The surface this binder covers is a face of β-strands, bordered by loops, on the Gnk2-homologous domain of the putative cysteine-rich receptor-like protein kinase At4g11521 from Arabidopsis thaliana.

The target sequence: QTCFNGYFKPNGTYDLNRRRILSSLASKVTAHNGFYSSTIGQNPNQMFIISMCIPGTKPERCSDCIKGSTDGLLRSCPNQTVGYVWPDCCMVRYSNISF

We begin with a helical minibinder of 94 residues, which the model cannot place on the target with confidence: MKEVKELIKEAKKLSKKLDKPGAKEEIEKFLKKWKKKFGLEKQLEGVTADYILNIAKEQGAKAGHAAILAEFGYFLIRRDPKYEKLFIEALSNV

Structure prediction before any mutation:
């Protein structure tokens, strides 16, 4: 897991946007054939999400991988504007930098 | 390192074609070339032209571009961590 770039205010608008999308990310990825990207919020609190599971990953494993990843990011990146993780069968990246 | 940079450059070029006629054939050529060049035919067998087109149709050409980068990046970074910076920068510029 990697956290970097600037800092946001905990429980501020960026953090709320981040938590909102991370909480629903597993269902969005599985509903979109294993790949999901989106933009949430408005400047200066705009954030970008990208997440995927390796094709062929069963939906249950994909969901578990992403849920574990989002929980891990919330713990290890408490206030950094960029966080990403590449575990075994999935990837999650949130960022204040456009993709 | 040159091959990964070329892959990233060609993925960007392909991304501009994802919403145009003939996109499927262009994606097929891209995937065949780069899966072979990096020996990823088995690892990426589920990453088909239809898979990429479906993402581009549902979420836009930028999402299709990001999917190509993420799918190849996943395996190439695991082979050599020095590629991580290249793929993160490419994803940031999608």
């Amino acid at each position: 897991q990697t956290c970097f770039n600037g800092y946001f205010k905990p429980n501020g608008t960026y953090d709320l946007n981040r938590r909102r999308i991370l909480s629903s990310l597993a269902s969005k990825v599985t509903a979109h054939n294993g790949f999901y990207s989106s933009t949430i919020g408005q400047n200066p609190n705009q954030m970008f999400i990208i997440s995927m599971c390796i094709p062929g990953t069963k939906p249950e494993r994909c969901s578990d991988c992403i849920k574990g990843s989002t929980d891990g990011l919330l713990r290890s990146c408490p206030n950094q504007t960029v966080g990403y993780v590449w575990p075994d069968c999935c990837m999650v990246r949130y960022s204040n930098i456009s993709f | 390192m040159k091959e990964v940079k070329e892959l990233i450059k060609e993925a960007k070029k392909l991304s501009k074609k994802l919403d145009k006629p003939g996109a499927k054939e262009e994606i097929e050529k891209f995937l065949k070339k780069w899966k072979k060049k990096f020996g990823l035919e088995k690892q990426l067998e589920g990453v088909t032209a239809d898979y990429i087109l479906n993402i581009a149709k549902e979420q836009g050409a930028k999402a299709g571009h990001a999917a190509i980068l993420a799918e190849f990046g996943y395996f190439l970074i695991r082979r050599d961590p020095k590629y991580e910076k290249l793929f993160i920068e490419a994803l940031s510029n999608v």

Every structure and outcome here is a computed prediction, untested by experiment. Substitutions are always in the binder, and each design is built on and compared with the best so far, the incumbent.

## Design 1

E84→Y/V94→T leaves the score about level. Helix 5 trades an acid for a ring and the tail becomes more polar, but the binding mode stays uncertain. We keep the starting sequence.

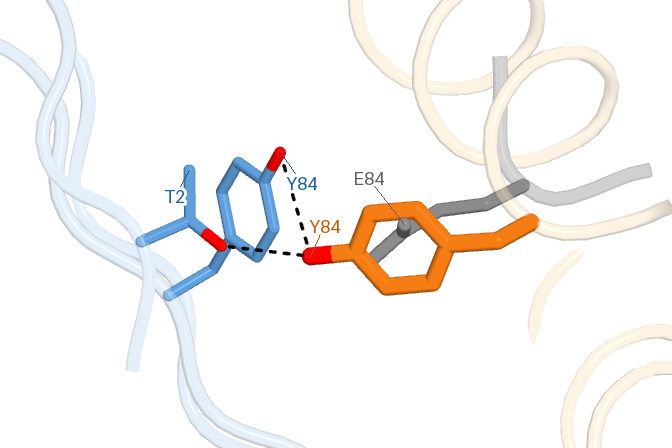
E84→Y near target T2 and Y84, with the old side chain gray, the new one orange and target residues blue. Here and below, any dashes link polar atoms that lie close in one sampled model; a bond that most other predictions lack is treated as absent in the text.

## Design 2

I55→F/L91→M is inferior by the score, and we discard it. These hydrophobic swaps in helices 3 and 5 yield no reliable pose, so contacts cannot tell us why.

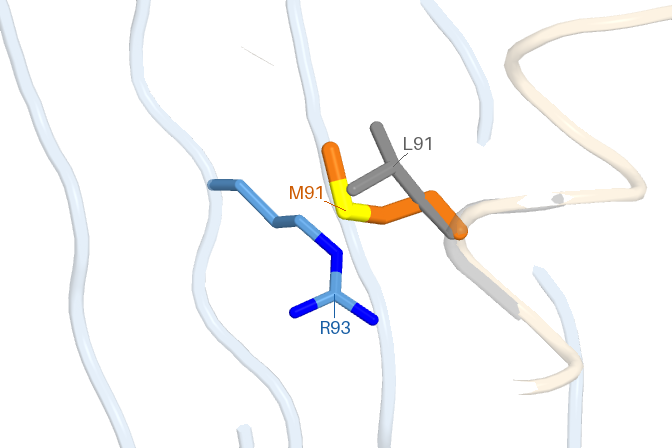
L91→M near target R93, with the old binder laid onto the new pose.

## Design 3

With E71→P/V94→A, the prediction hardly moves. Proline usually strains a helix, but without a settled interface, this tie says little about helix 4 or the tail. The starting sequence stays.

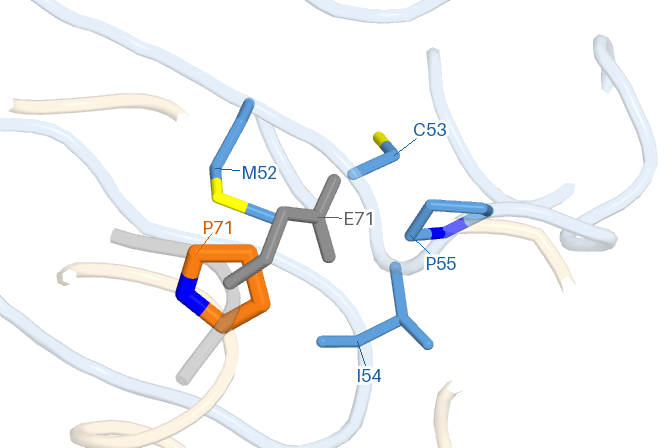
E71→P near target M52, C53, I54 and P55.

## Design 4

A66→L/I88→D is predicted to stabilize the complex greatly and becomes the incumbent. Now we have a credible pose. In helix 4, L66 rests against target F35, I50 and F99, a greasy patch that suits leucine. In helix 5, D88 lies against target F4 and Y84 and engages target R93 through a salt bridge and a backbone hydrogen bond. Both matches make chemical sense, but we cannot divide the credit.

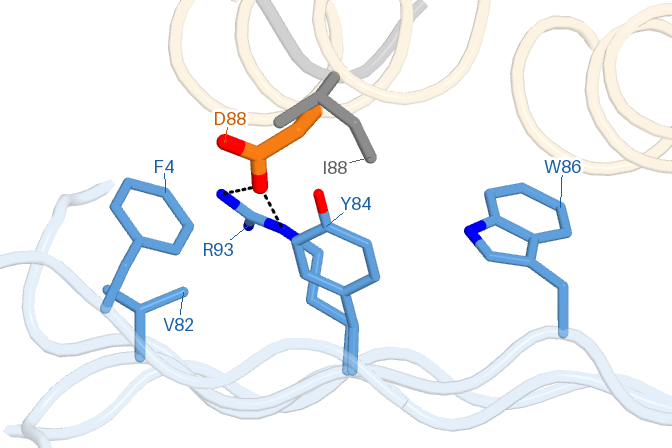
I88→D amid target F4, Y84, W86 and R93.

## Design 5

Q43→E brings a predicted gain, and we carry it forward. Neither version of this loop residue keeps contact with the target, so the contacts offer no explanation. The added charge may act within the binder.

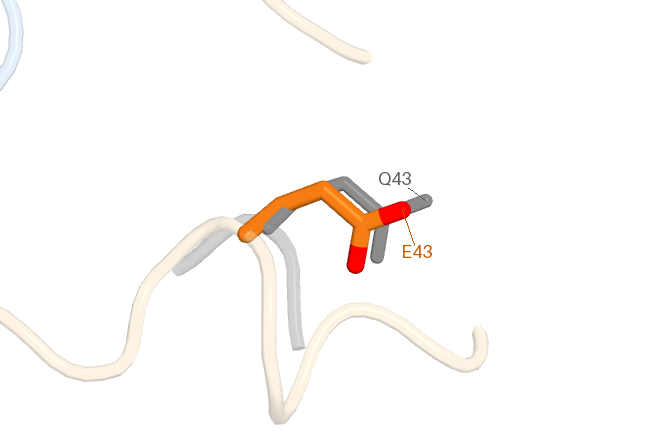
Q43→E, with no target residue close enough to draw.

## Design 6

Q59→F gives a large predicted loss and is dropped. From helix 3, glutamine hydrogen-bonds to the backbone of target F35 and S37. Phenylalanine leans on target F35, Y36 and S37 but cannot make those bonds, and binder Y74 loses target M52. Extra packing apparently cannot replace a polar partner for this strand.

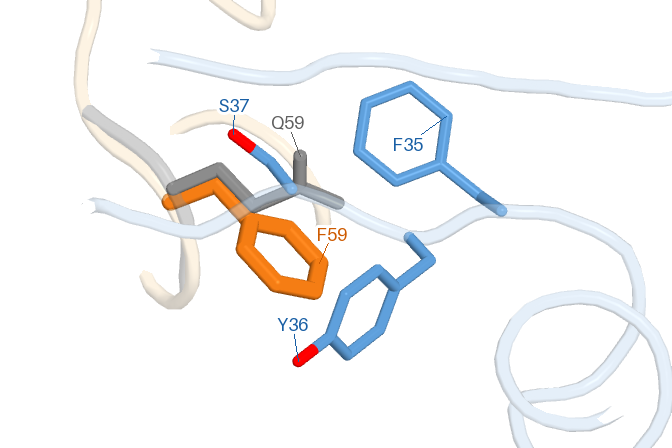
Q59→F beside target F35, Y36 and S37, with the old binder laid onto the new pose.

## Design 7

D88→V/V94→I is far inferior by the score, so the incumbent holds. Valine at 88 still touches target Y84 but gives up target F4 and the salt bridge to R93. Either tail residue meets target F99. The missing charge is the likelier cause, though the pairing leaves that open.

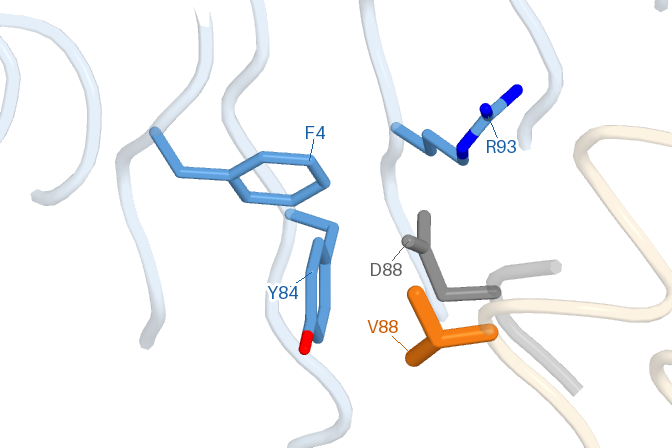
D88→V beside target F4, Y84 and R93.

## Design 8

Y51→F/A63→I is predicted to destabilize the complex sharply, and we set it aside. Both rings at 51, in helix 3, contact target P55. In helix 4, A63 only grazes target F35 and S37, whereas isoleucine presses on both and reaches F99. It may crowd the strand, or the missing hydroxyl at 51 may matter.

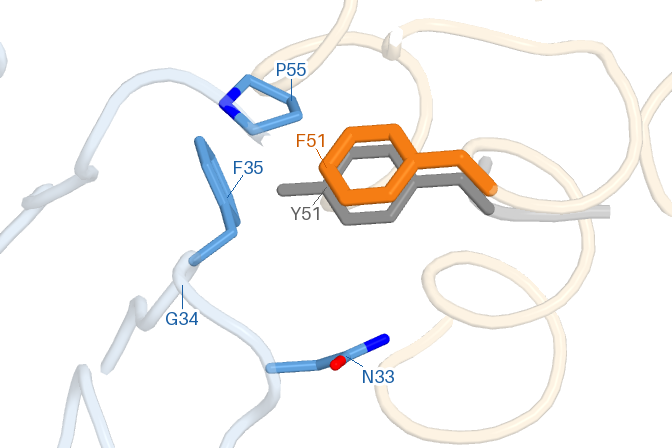
Y51→F near target N33, G34, F35 and P55.

## Design 9

For A70→G/D88→E, the predicted loss is large, and neither substitution is kept. The longer acid preserves the salt bridge to target R93. Glycine, however, largely gives up alanine's contact with target M52, and binder Y74 loses M52 too. A loosened helix 4 is plausible, as is a poorer fit for glutamate.

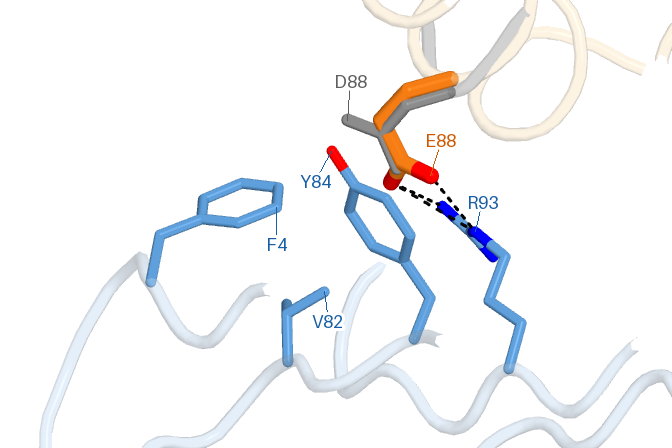
D88→E beside target F4, V82, Y84 and R93.

## Design 10

E71→Y/L91→F is superior by the score and takes over as incumbent. Glutamate at 71 lay against target M52 and P55, nonpolar company for a charge. Tyrosine keeps both, adds target I54, and hydrogen-bonds to the backbone of G34 and C53.

At 91, phenylalanine retains leucine's contacts with target I50 and R93 and adds target W86 and M91. Meanwhile, binder Y51 leaves target P55 and bonds to the backbone of N33. Either new ring could contribute.

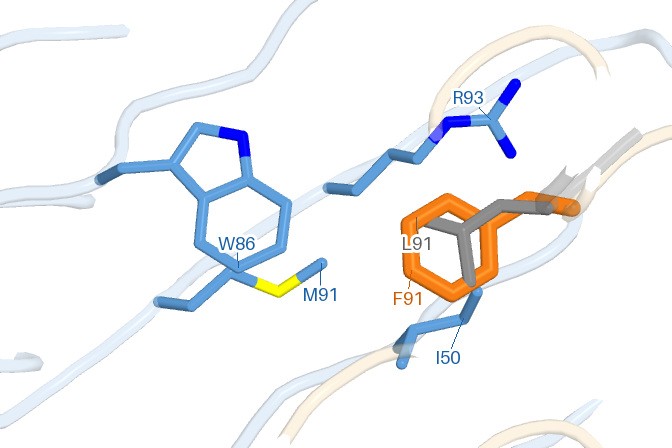
L91→F among target I50, W86, M91 and R93.

## Design 11

L66→P/A67→T comes out as a predicted loss, and we pass over it. Proline keeps leucine's partners, target I50 and F99, and adds F35, which residue 67 touches either way. Contacts alone do not explain this. Proline and β-branched threonine both suit helices poorly, so helix 4 may suffer.

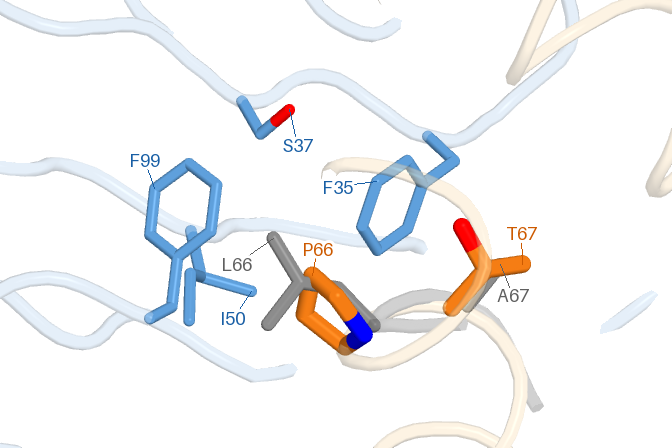
L66→P/A67→T facing target F35, S37, I50 and F99.

## Design 12

E84→Q/F91→M is predicted to destabilize the complex strongly and is rejected. Glutamate hydrogen-bonds to target T2 and rests on target Y84; glutamine loses the bond and merely brushes Y84 and W86. Methionine keeps W86 but lets go of target I50, M91 and R93. Helix 5 seems to loosen at two points.

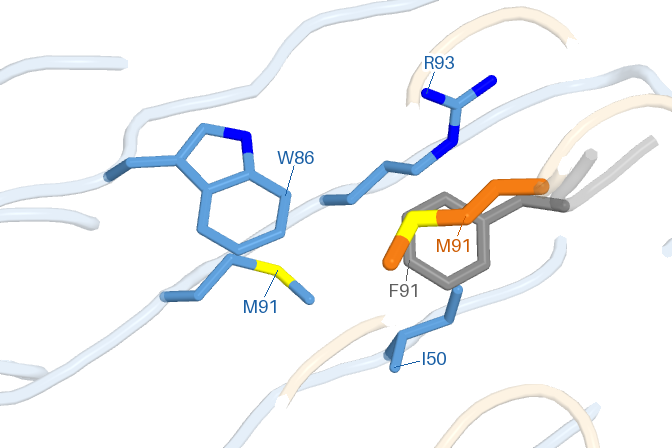
F91→M near target I50, W86, M91 and R93.

## Design 13

A67→Y falls far below the incumbent by the score, and alanine stays. Both residues contact target F35, but with tyrosine, binder Q59 loses its bonds to the backbone of target F35 and S37, and binder V47 leaves target P55. The ring probably wedges this side of the interface open.

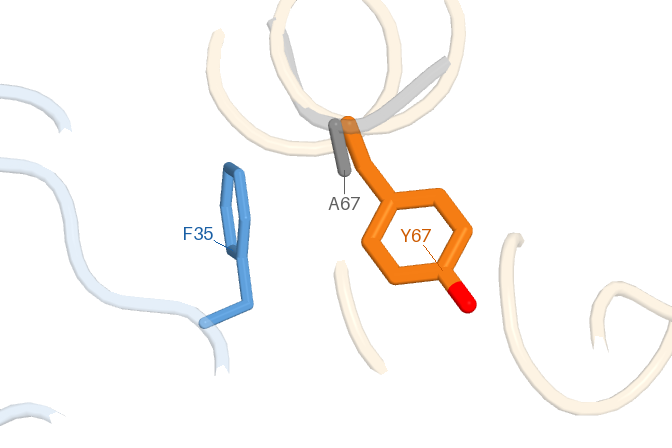
A67→Y against target F35.

## Design 14

I55→Y produces a large predicted loss, so we keep isoleucine. Tyrosine preserves the packing on target F35 and adds hydrogen bonds to the backbone of H32 and F35, while binder Y74 gains bonds elsewhere. But binder Q59 loses both backbone bonds, and binder Y71 loses its bond to target C53. The new bonds appear to displace more useful ones.

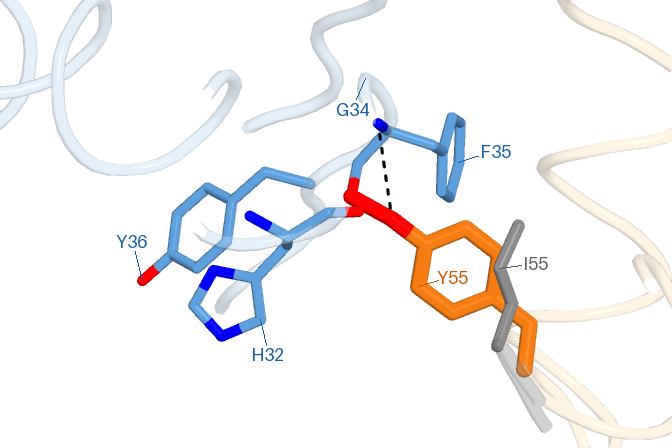
I55→Y beside target H32, G34, F35 and Y36.

## Design 15

A70→Y is predicted to destabilize the complex markedly and is not retained. In the incumbent, alanine just skims target F35, M52 and W86; tyrosine reaches well into target I50, M52, W86 and M91. Binder Y74 changes backbone partners, and binder E84 loses target T2 and Y84. What looks like spare room may be too tight for a ring.

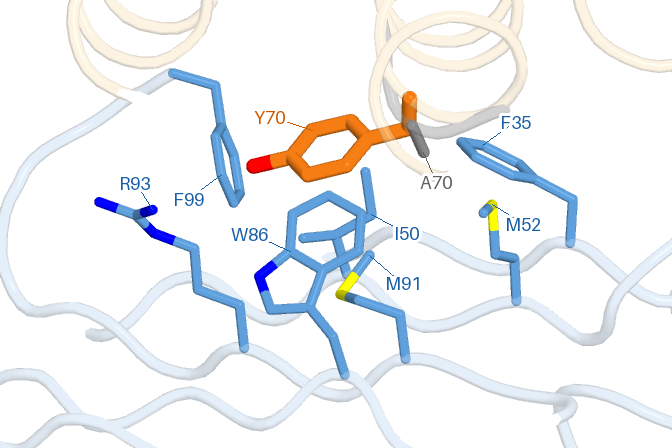
A70→Y surrounded by target F35, I50, M52, W86 and M91.

## Design 16

L18→F/F91→L is about even by the score, and the incumbent remains. Residue 18, in helix 1, has no lasting target contact. Leucine at 91 holds target I50 and R93 but releases W86 and M91, and binder R78 loses its salt bridge to target D88. Unless F18 compensates, these contacts seem dispensable, which points toward Y71 for the gain in design 10.

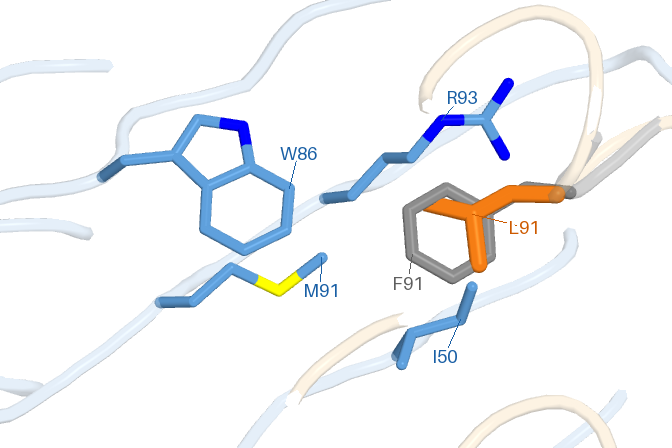
F91→L near target I50, W86, M91 and R93.

## Design 17

G46→A/A63→G makes no clear predicted difference, and we leave the incumbent alone. The new methyl on loop residue 46 firms up a glancing contact with target P55. Glycine at 63 skims target F35 and S37 as alanine did, suggesting that this position needs little side chain.

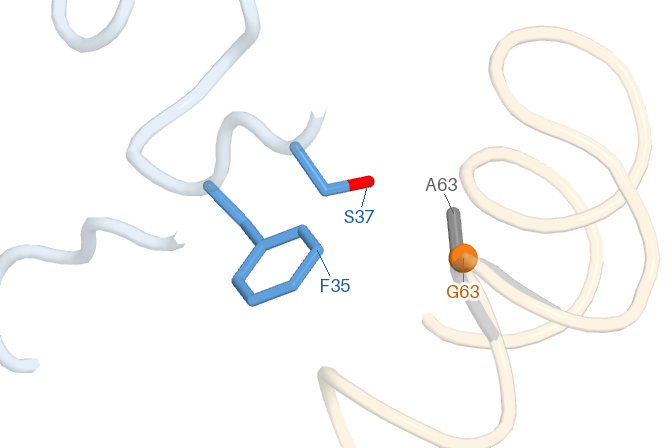
A63→G beside target F35 and S37.

## What this target wants

The best design is design 10, carrying Q43→E/A66→L/E71→Y/I88→D/L91→F. It is far superior to the start by the score, with a confidently modelled interface.

Its sequence: MKEVKELIKEAKKLSKKLDKPGAKEEIEKFLKKWKKKFGLEKELEGVTADYILNIAKEQGAKAGHLAILAYFGYFLIRRDPKYEKLFDEAFSNV

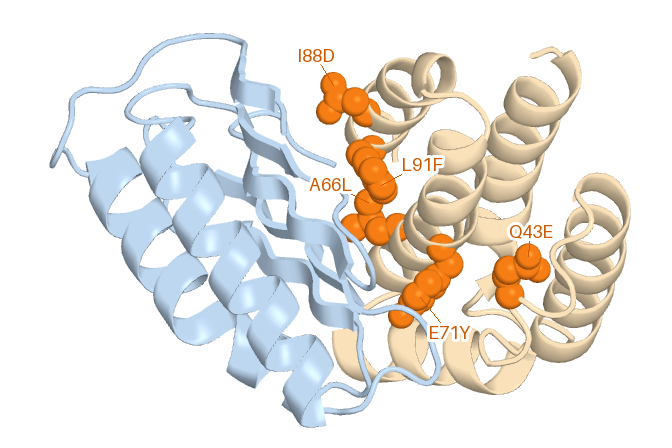
The final complex, with the target pale blue, the binder pale orange and side chains that differ from the start as orange spheres.

The predictions favor nonpolar cover for the target's hydrophobic face: binder I55 on F35, L66 on I50 and F99, and phenylalanine or leucine at 91 on I50. Tyrosine at 71 both covers target M52, I54 and P55 and bonds to nearby backbone. Binder Y74, F75 and I77 extend the cover over target I54 and W86, though they were never varied.

Around that patch, the predictions favor well-placed polar groups: binder Q59 for the backbone of target F35 and S37, aspartate at 88 for target R93, and possibly E84 for target T2. Away from the interface, they prefer glutamate to glutamine at 43.

They favor alanine at 67 and 70, and probably a small residue at 63. They argue against tyrosine at 55, 67 or 70, phenylalanine at 59, and probably proline at 66. On this surface, a bigger side chain often wins new contacts while costing its neighbors theirs.